Interviewer: The target is a TolC family protein from Prevotella, possibly one domain of it: MGVGVKYSLSSLFKSNKTIRRAKEQLRLSNTAHSVAAETVNNNMQQAYTMHKQSFVELRTQQKSVELAQQNYQVVSNRYNNQLALITDMIDASNIKLNAELQEVNARINIAYTYYNVRYAAGNI

The starting design is a 94-residue minibinder: QDIEKLNPSLKFFKKLFAVIAQLAQMPGGVKKFTSKITKKLLKLIKKDKDDKDKDKDKDKDDKRQKRLLKEVEAQQRKILKAAEELLKQIEKMA

Predicted complex (target, then binder):
């Protein structure tokens, strides 16, 4: 009868070690899951920040287009009054086109960063 | 790789986007591109020039300058239209 009680105590100590090992494996697994979740969350926040920044960039390029359009009108008026050369007109036209292309590129980047947000969200 | 098979227009959009991004990010890239076209057009105009009417060269020079400006702006409009068409197709996909 006393031998059965001693084996019961030994079984209790072995159960505690097994429980402690299982708890430690669970903590390591939870830590790995937490690191993966934090990495995915950081990627999503970066994608969302870039998407928000793309709208600010569009507004900057829209202002650049407006300035280039105004410059084109000034140079055109000077050209029509023989105060500017044809090369001045070509230069003003090229500057305006460059600004217009940068605006289109900014709009494309809005769409591209939108896709990146959707892609980052789909990997959750 | 499989995304491009699901949307065959994506390969075309990637090509156009790469060209537009290269032009937009390079200072003077648009001017450099249109300057080459401008020089080619000037050579073609000079080959057709008749030297016998030198007293009317001022009026011919003015007409030539306006034609050159129109040709440069037409090429610029083609580039912009291609970029805007790409944008519209991307916006439809979104």
């Amino acid at each position: 009868m006393g031998v059965g009680v001693k084996y019961s105590l030994s079984s209790l100590f072995k159960s505690n070690k097994t429980i402690r090992r299982a708890k430690e494996q669970l903590r390591l697994s939870n830590t790995a899951h937490s690191v993966a979740a934090e990495t995915v969350n950081n990627n999503m926040q970066q994608a969302y920040t870039m998407h928000k920044q793309s709208f600010v960039e569009l507004r900057t390029q829209q202002k650049s287009v407006e300035l280039a359009q105004q410059n084109y009108q000034v140079v055109s008026n000077r050209y029509n009054n023989q105060l500017a050369l044809i090369t001045d007109m070509i230069d003003a036209s090229n500057i305006k086109l460059n600004a217009e292309l940068q605006e289109v590129n900014a709009r494309i980047n809005i769409a591209y960063t939108y896709y990146n947000v959707r892609y980052a969200a789909g990997n959750i | 790789q499989d995304i491009e098979k699901l949307n065959p227009s994506l390969k075309f959009f990637k090509k156009l986007f790469a060209v537009i991004a290269q032009l937009a990010q390079m200072p003077g890239g648009v001017k450099k591109f249109t300057s080459k076209i401008t020089k080619k057009l000037l050579k073609l105009i000079k080959k057709d020039k008749d030297d016998k009417d030198k007293d009317k060269d001022k009026d011919k020079d003015d007409k030539r300058q306006k034609r050159l400006l129109k040709e440069v702006e037409a090429q610029q409009r083609k580039i912009l239209k291609a970029a805007e068409e790409l944008l519209k197709q991307i916006e439809k996909m979104a």

Where do they meet?

Designer: Two binder helices lie along a helical stretch of the target, roughly Y79 to Y119, where hydrophobic I86, L97, L101, V104 and I108 mix with polar S93, N94 and E100. Every structure and binding outcome here is computed rather than measured.

Interviewer: Is P27→Q predicted to be an improvement or a regression?

Designer: An improvement, and it becomes the template, the design that further mutations build on. P27, in the first helix, has no steady contact, whereas glutamine packs against target L101. The pose shifts, bringing binder F12 onto target A111, Y112 and Y115, while binder F17 and I90 leave target I108. Restoring the backbone hydrogen bond that proline cannot donate may also help the helix.

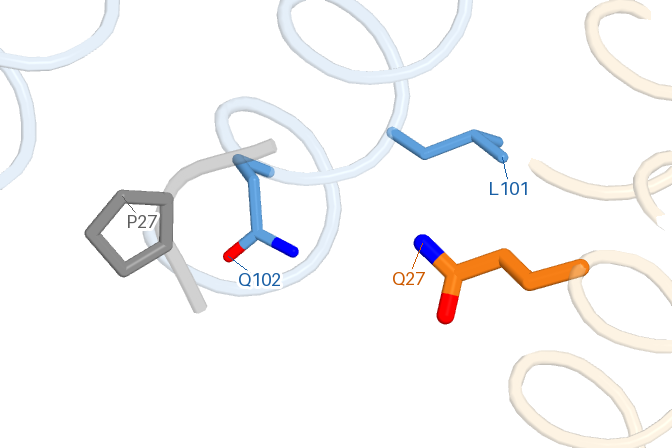
P27→Q near target L101 and Q102, with the old binder overlaid on the new pose, the old side chain gray, the new orange and target residues blue. Each close-up shows one of several predicted models, with close polar atoms joined by dashes; only those that persist from model to model count as bonds in the text.

Interviewer: Does D61→V make a stronger or weaker binder?

Designer: Neither in the prediction, so the template stays. This second-helix position makes no steady target contact with either side chain, although binder F12 slips off target Y112.

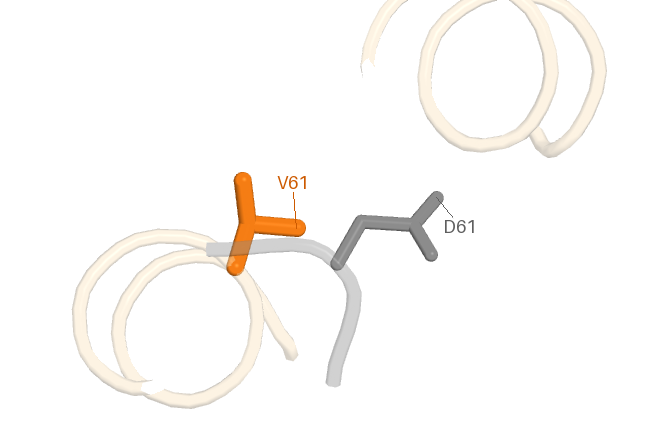
D61→V, with no target residue close enough to draw.

Interviewer: How would you categorise F13→Y + T34→L?

Designer: As neutral for predicted affinity, and neither is kept. In the first helix, Y13 retains phenylalanine's packing on target Y112 and hydrogen-bonds to N116, but loses Y115. L34 rests against target N94, which threonine only grazed, while binder Q27 leaves L101. Gains and losses may cancel.

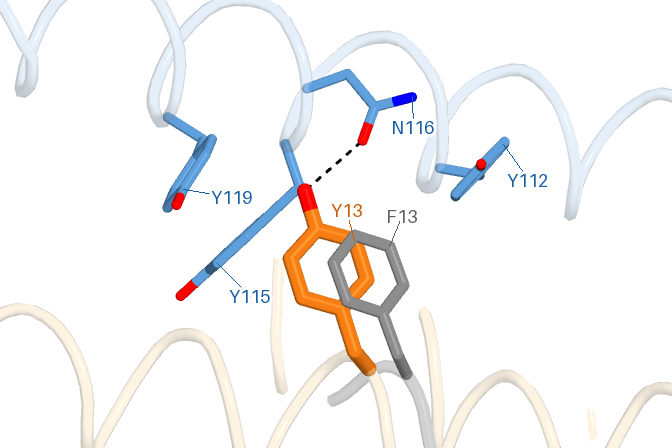
F13→Y beside target Y112, Y115, N116 and Y119.

Interviewer: What happens to predicted affinity with F12→L + L69→F?

Designer: It holds steady, as does the template. Of F12's target partners, leucine keeps only Y115. In the second helix, the larger F69 adds target I90 and S93 to the existing I86 and M89 contacts, perhaps compensating.

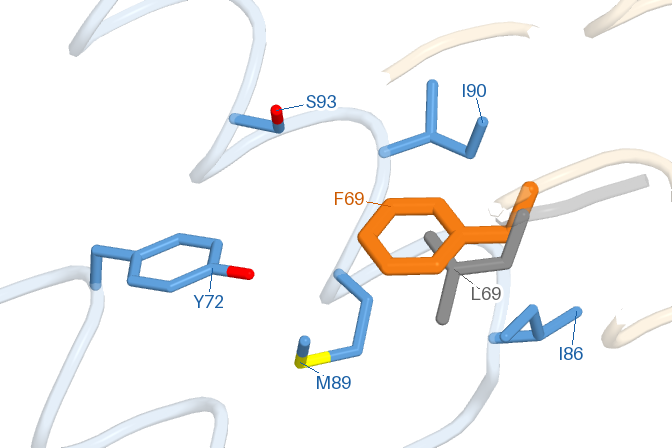
L69→F among target Y72, I86, M89, I90 and S93.

Interviewer: Does I90→L in the binder outperform the template?

Designer: No, it is predicted to be on par and is set aside. Late in the second helix, isoleucine only brushes target A111, whereas leucine packs on both A111 and I108. Binder L16 loses I108, though, so one hydrophobic contact seems to replace another.

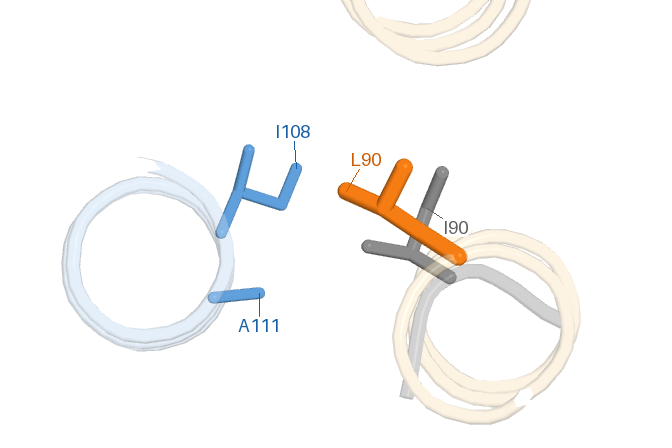
Binder I90→L beside target I108 and A111.

Interviewer: Is V72→W + A83→K a step forward or back?

Designer: Forward, by the prediction, and this is the new template. Both sit in the second helix. V72 has no steady contact, but tryptophan spreads across target I90, S93 and N94 and hydrogen-bonds to S93. K83 keeps alanine's contact with target V104, adds L101 and forms a salt bridge with E100. Lysine suits that mixed patch, having a hydrocarbon stem and a charged tip. The pose shifts too, with binder V19 and I20 reaching target I108 and S9 hydrogen-bonding to Y115. Neither mutation can take the credit alone.

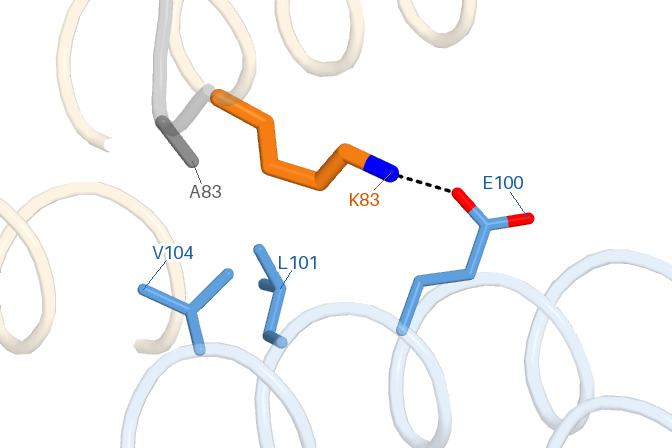
A83→K with target E100, L101 and V104, the old binder overlaid on the new pose.

Interviewer: Is N7→K + K31→D stronger or weaker?

Designer: Far weaker in the model, so it is dropped. Position 7 makes no steady contact either way. Nor does K31, in the first helix, while D31 just brushes target N94 and N98. Binder K83 loses its salt bridge to E100, but this pair cannot show which mutation is responsible.

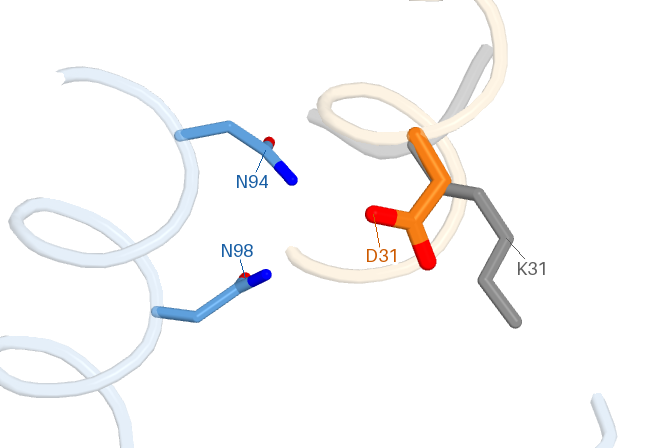
K31→D near target N94 and N98, the old binder overlaid on the new pose.

Interviewer: Is I20→N affinity-enhancing, reducing or neutral?

Designer: Strongly reducing, as predicted, and we keep I20. From the first helix, isoleucine packs against target I108, whereas asparagine only skims I108 and N105. A polar amide is probably a poor partner for that hydrophobic surface.

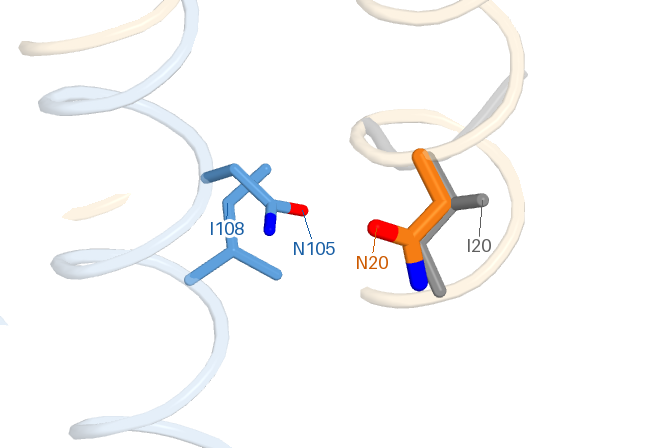
I20→N beside target N105 and I108.

Interviewer: How does predicted affinity change with K31→D alone?

Designer: It falls sharply, so K31 stays, and this mutation could account for the earlier pair's loss. Neither side chain steadily touches the target, yet binder W72 loses its hydrogen bond to S93 and K83 its salt bridge to E100. The charge reversal may act indirectly, or aspartate may weaken the helix; local contacts don't explain it.

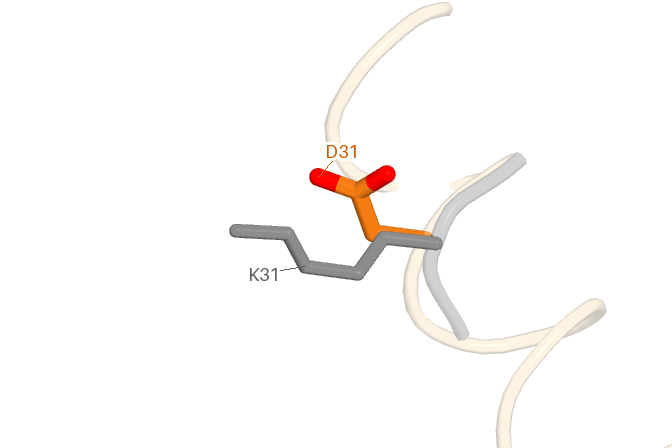
K31→D, with no target residue near enough to show.

Interviewer: Does K14→P beat the template?

Designer: No, it is predicted to do far worse and is discarded. Neither residue has a steady target contact, but proline probably distorts the first helix. That would fit nearby S9 and F12 losing target Y115 and Y112, respectively. The E100 salt bridge also disappears.

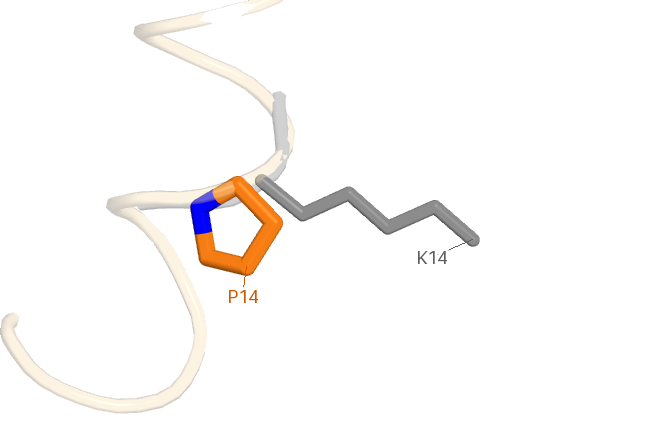
K14→P, the old binder overlaid on the new pose, with no target residue in range.

Interviewer: Would F12→L + A21→E be an improvement or a regression?

Designer: A large predicted regression, and neither carries forward. L12 keeps target Y115 but loses Y112, and the E100 salt bridge breaks. Position 21, also in the first helix, has no steady contact before or after. F12→L was tolerated alongside L69→F in the earlier template, so I can't blame it alone.

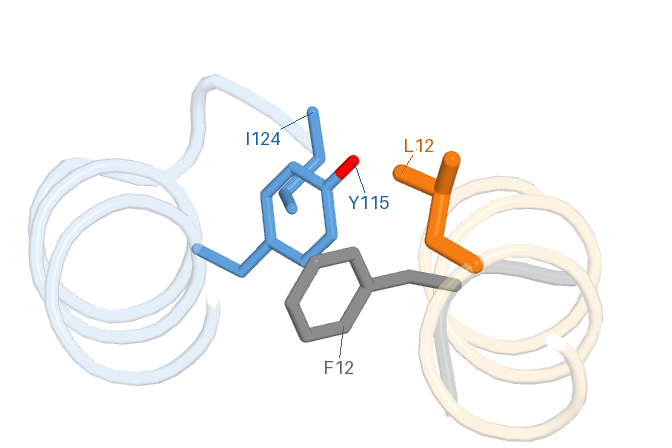
F12→L near target Y115 and I124, the old binder overlaid on the new pose.

Interviewer: Does A24→V strengthen or weaken binding?

Designer: Neither, in the model, and the template is unchanged. A24 touched target Q102 and N105 in the starting design, but in this pose neither alanine nor valine makes steady contact, so the extra bulk apparently adds nothing.

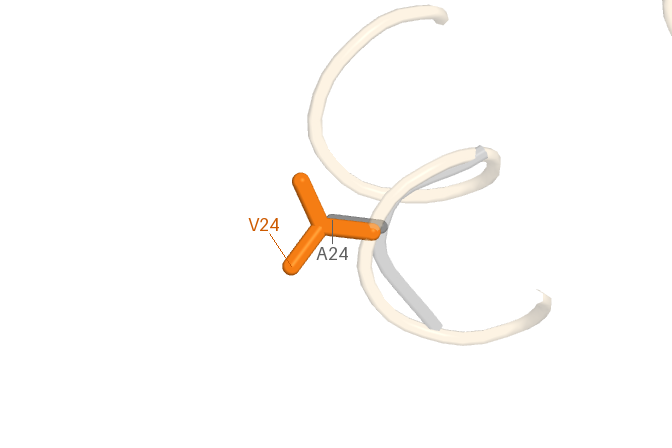
A24→V, with no target residue close enough to appear.

Interviewer: Which category does N7→K + I20→N fall into?

Designer: Strongly affinity-reducing in the prediction, so it is left behind. Position 7 again has no steady contact, and N20 again loses the packing on target I108. Binder F13 leaves Y112 and Y115, and the E100 salt bridge goes. I20→N does comparable harm alone, so the effect of N7→K remains unknown.

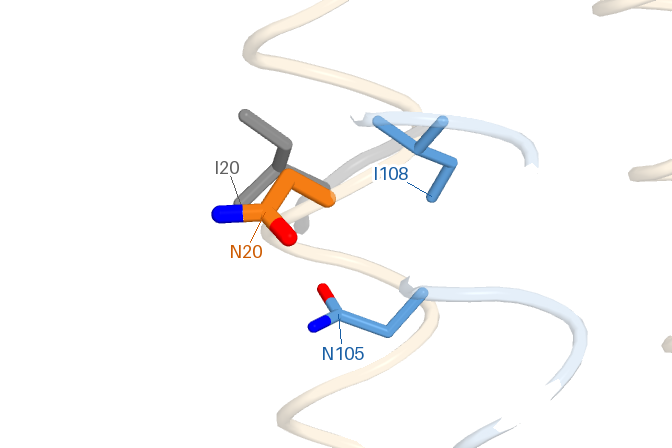
I20→N in the paired variant, next to target N105 and I108.

Interviewer: What does I79→V do to predicted affinity?

Designer: It stays level, and I79 is retained. Both side chains pack from the second helix onto target L97 and L101, suggesting that this patch tolerates a slightly smaller hydrophobic group. Elsewhere, binder I37 loses target I90.

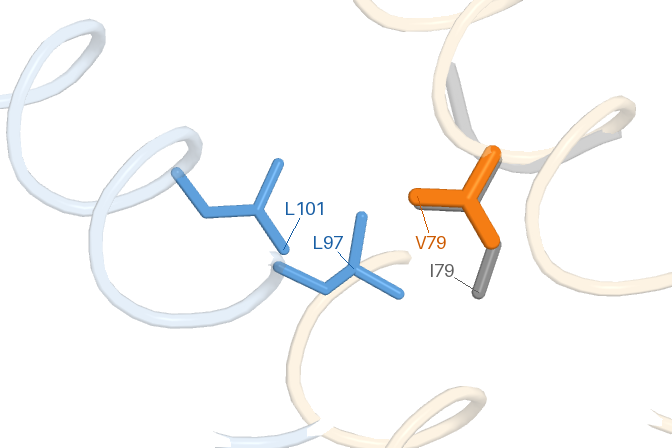
I79→V against target L97 and L101.

Interviewer: Does F12→M outperform the template?

Designer: No, it is predicted to underperform, so F12 stays. Methionine holds target Y115 but loses Y112, and binder S9 loses its hydrogen bond to Y115. In this pose, an aromatic ring seems to span the tyrosines better than a flexible chain.

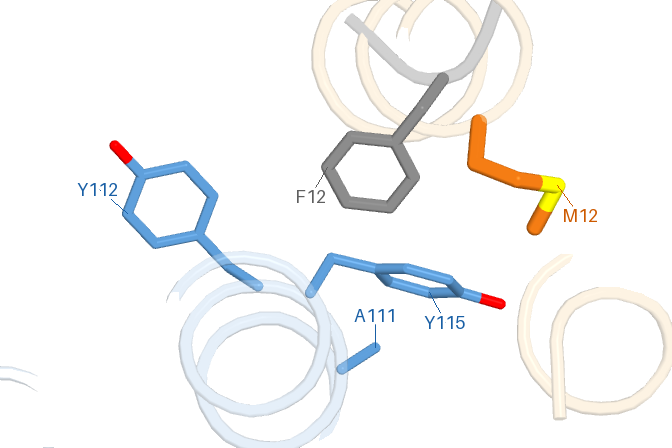
F12→M near target A111, Y112 and Y115.

Interviewer: Is K5→R + I90→N better or worse?

Designer: Far worse in the prediction, and neither is adopted. In the template, K5 has no steady contact and binder I90 packs on target I108. The variant cannot be placed reliably, so its contacts are unknown. Putting a polar group against I108 is a plausible cause, as at position 20, but it isn't isolated.

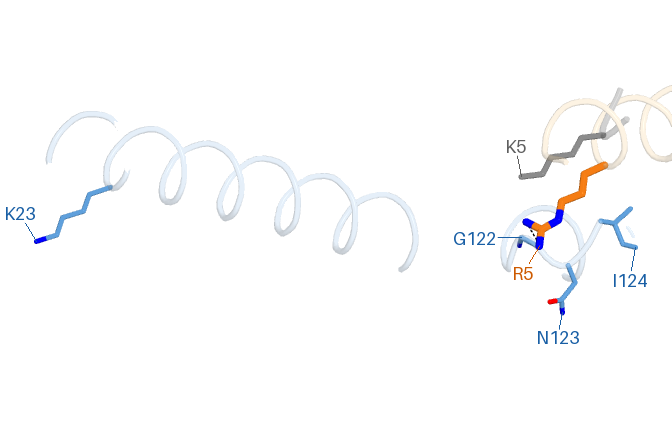
K5→R with target K23, G122, N123 and I124.

Interviewer: Which design comes out best overall?

Designer: The one carrying P27→Q + V72→W + A83→K, with a confidently modelled interface and far better predicted binding than the start: QDIEKLNPSLKFFKKLFAVIAQLAQMQGGVKKFTSKITKKLLKLIKKDKDDKDKDKDKDKDDKRQKRLLKEWEAQQRKILKAKEELLKQIEKMA

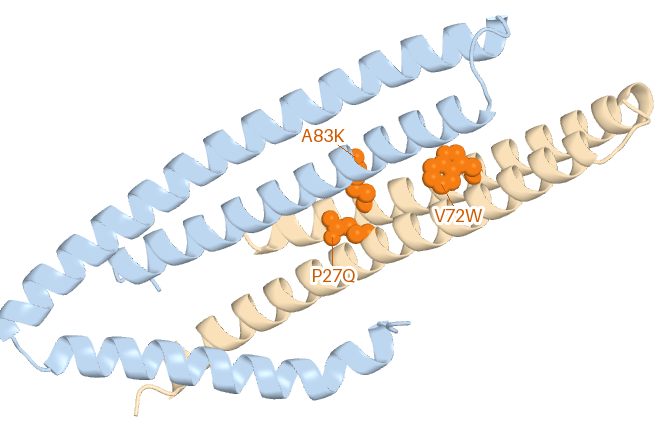
The final complex, with the target pale blue, the binder pale orange and side chains that differ from the start as orange spheres.

Interviewer: So what does this target want from a binder?

Designer: The predictions favor hydrophobic coverage along the site. Binder V19, I20, L23 and I90 cover target I108, L86 and L87 meet V104, and I79 spans L97 and L101, with valine tolerated there and leucine at 90. At one end, aromatic F12 and F13 meet target Y112 and Y115; at the other, binder L41 and L69 meet I86.

Where the target turns polar, they favor side chains that both pack and bond: W72 at target S93 and N94, together with K83 at E100. Glutamine, lying against target L101, is preferred to proline at 27.

They disfavor asparagine facing I108, methionine at 12, proline within the first helix and aspartate at 31. Even positions with no steady target contact can matter to predicted binding.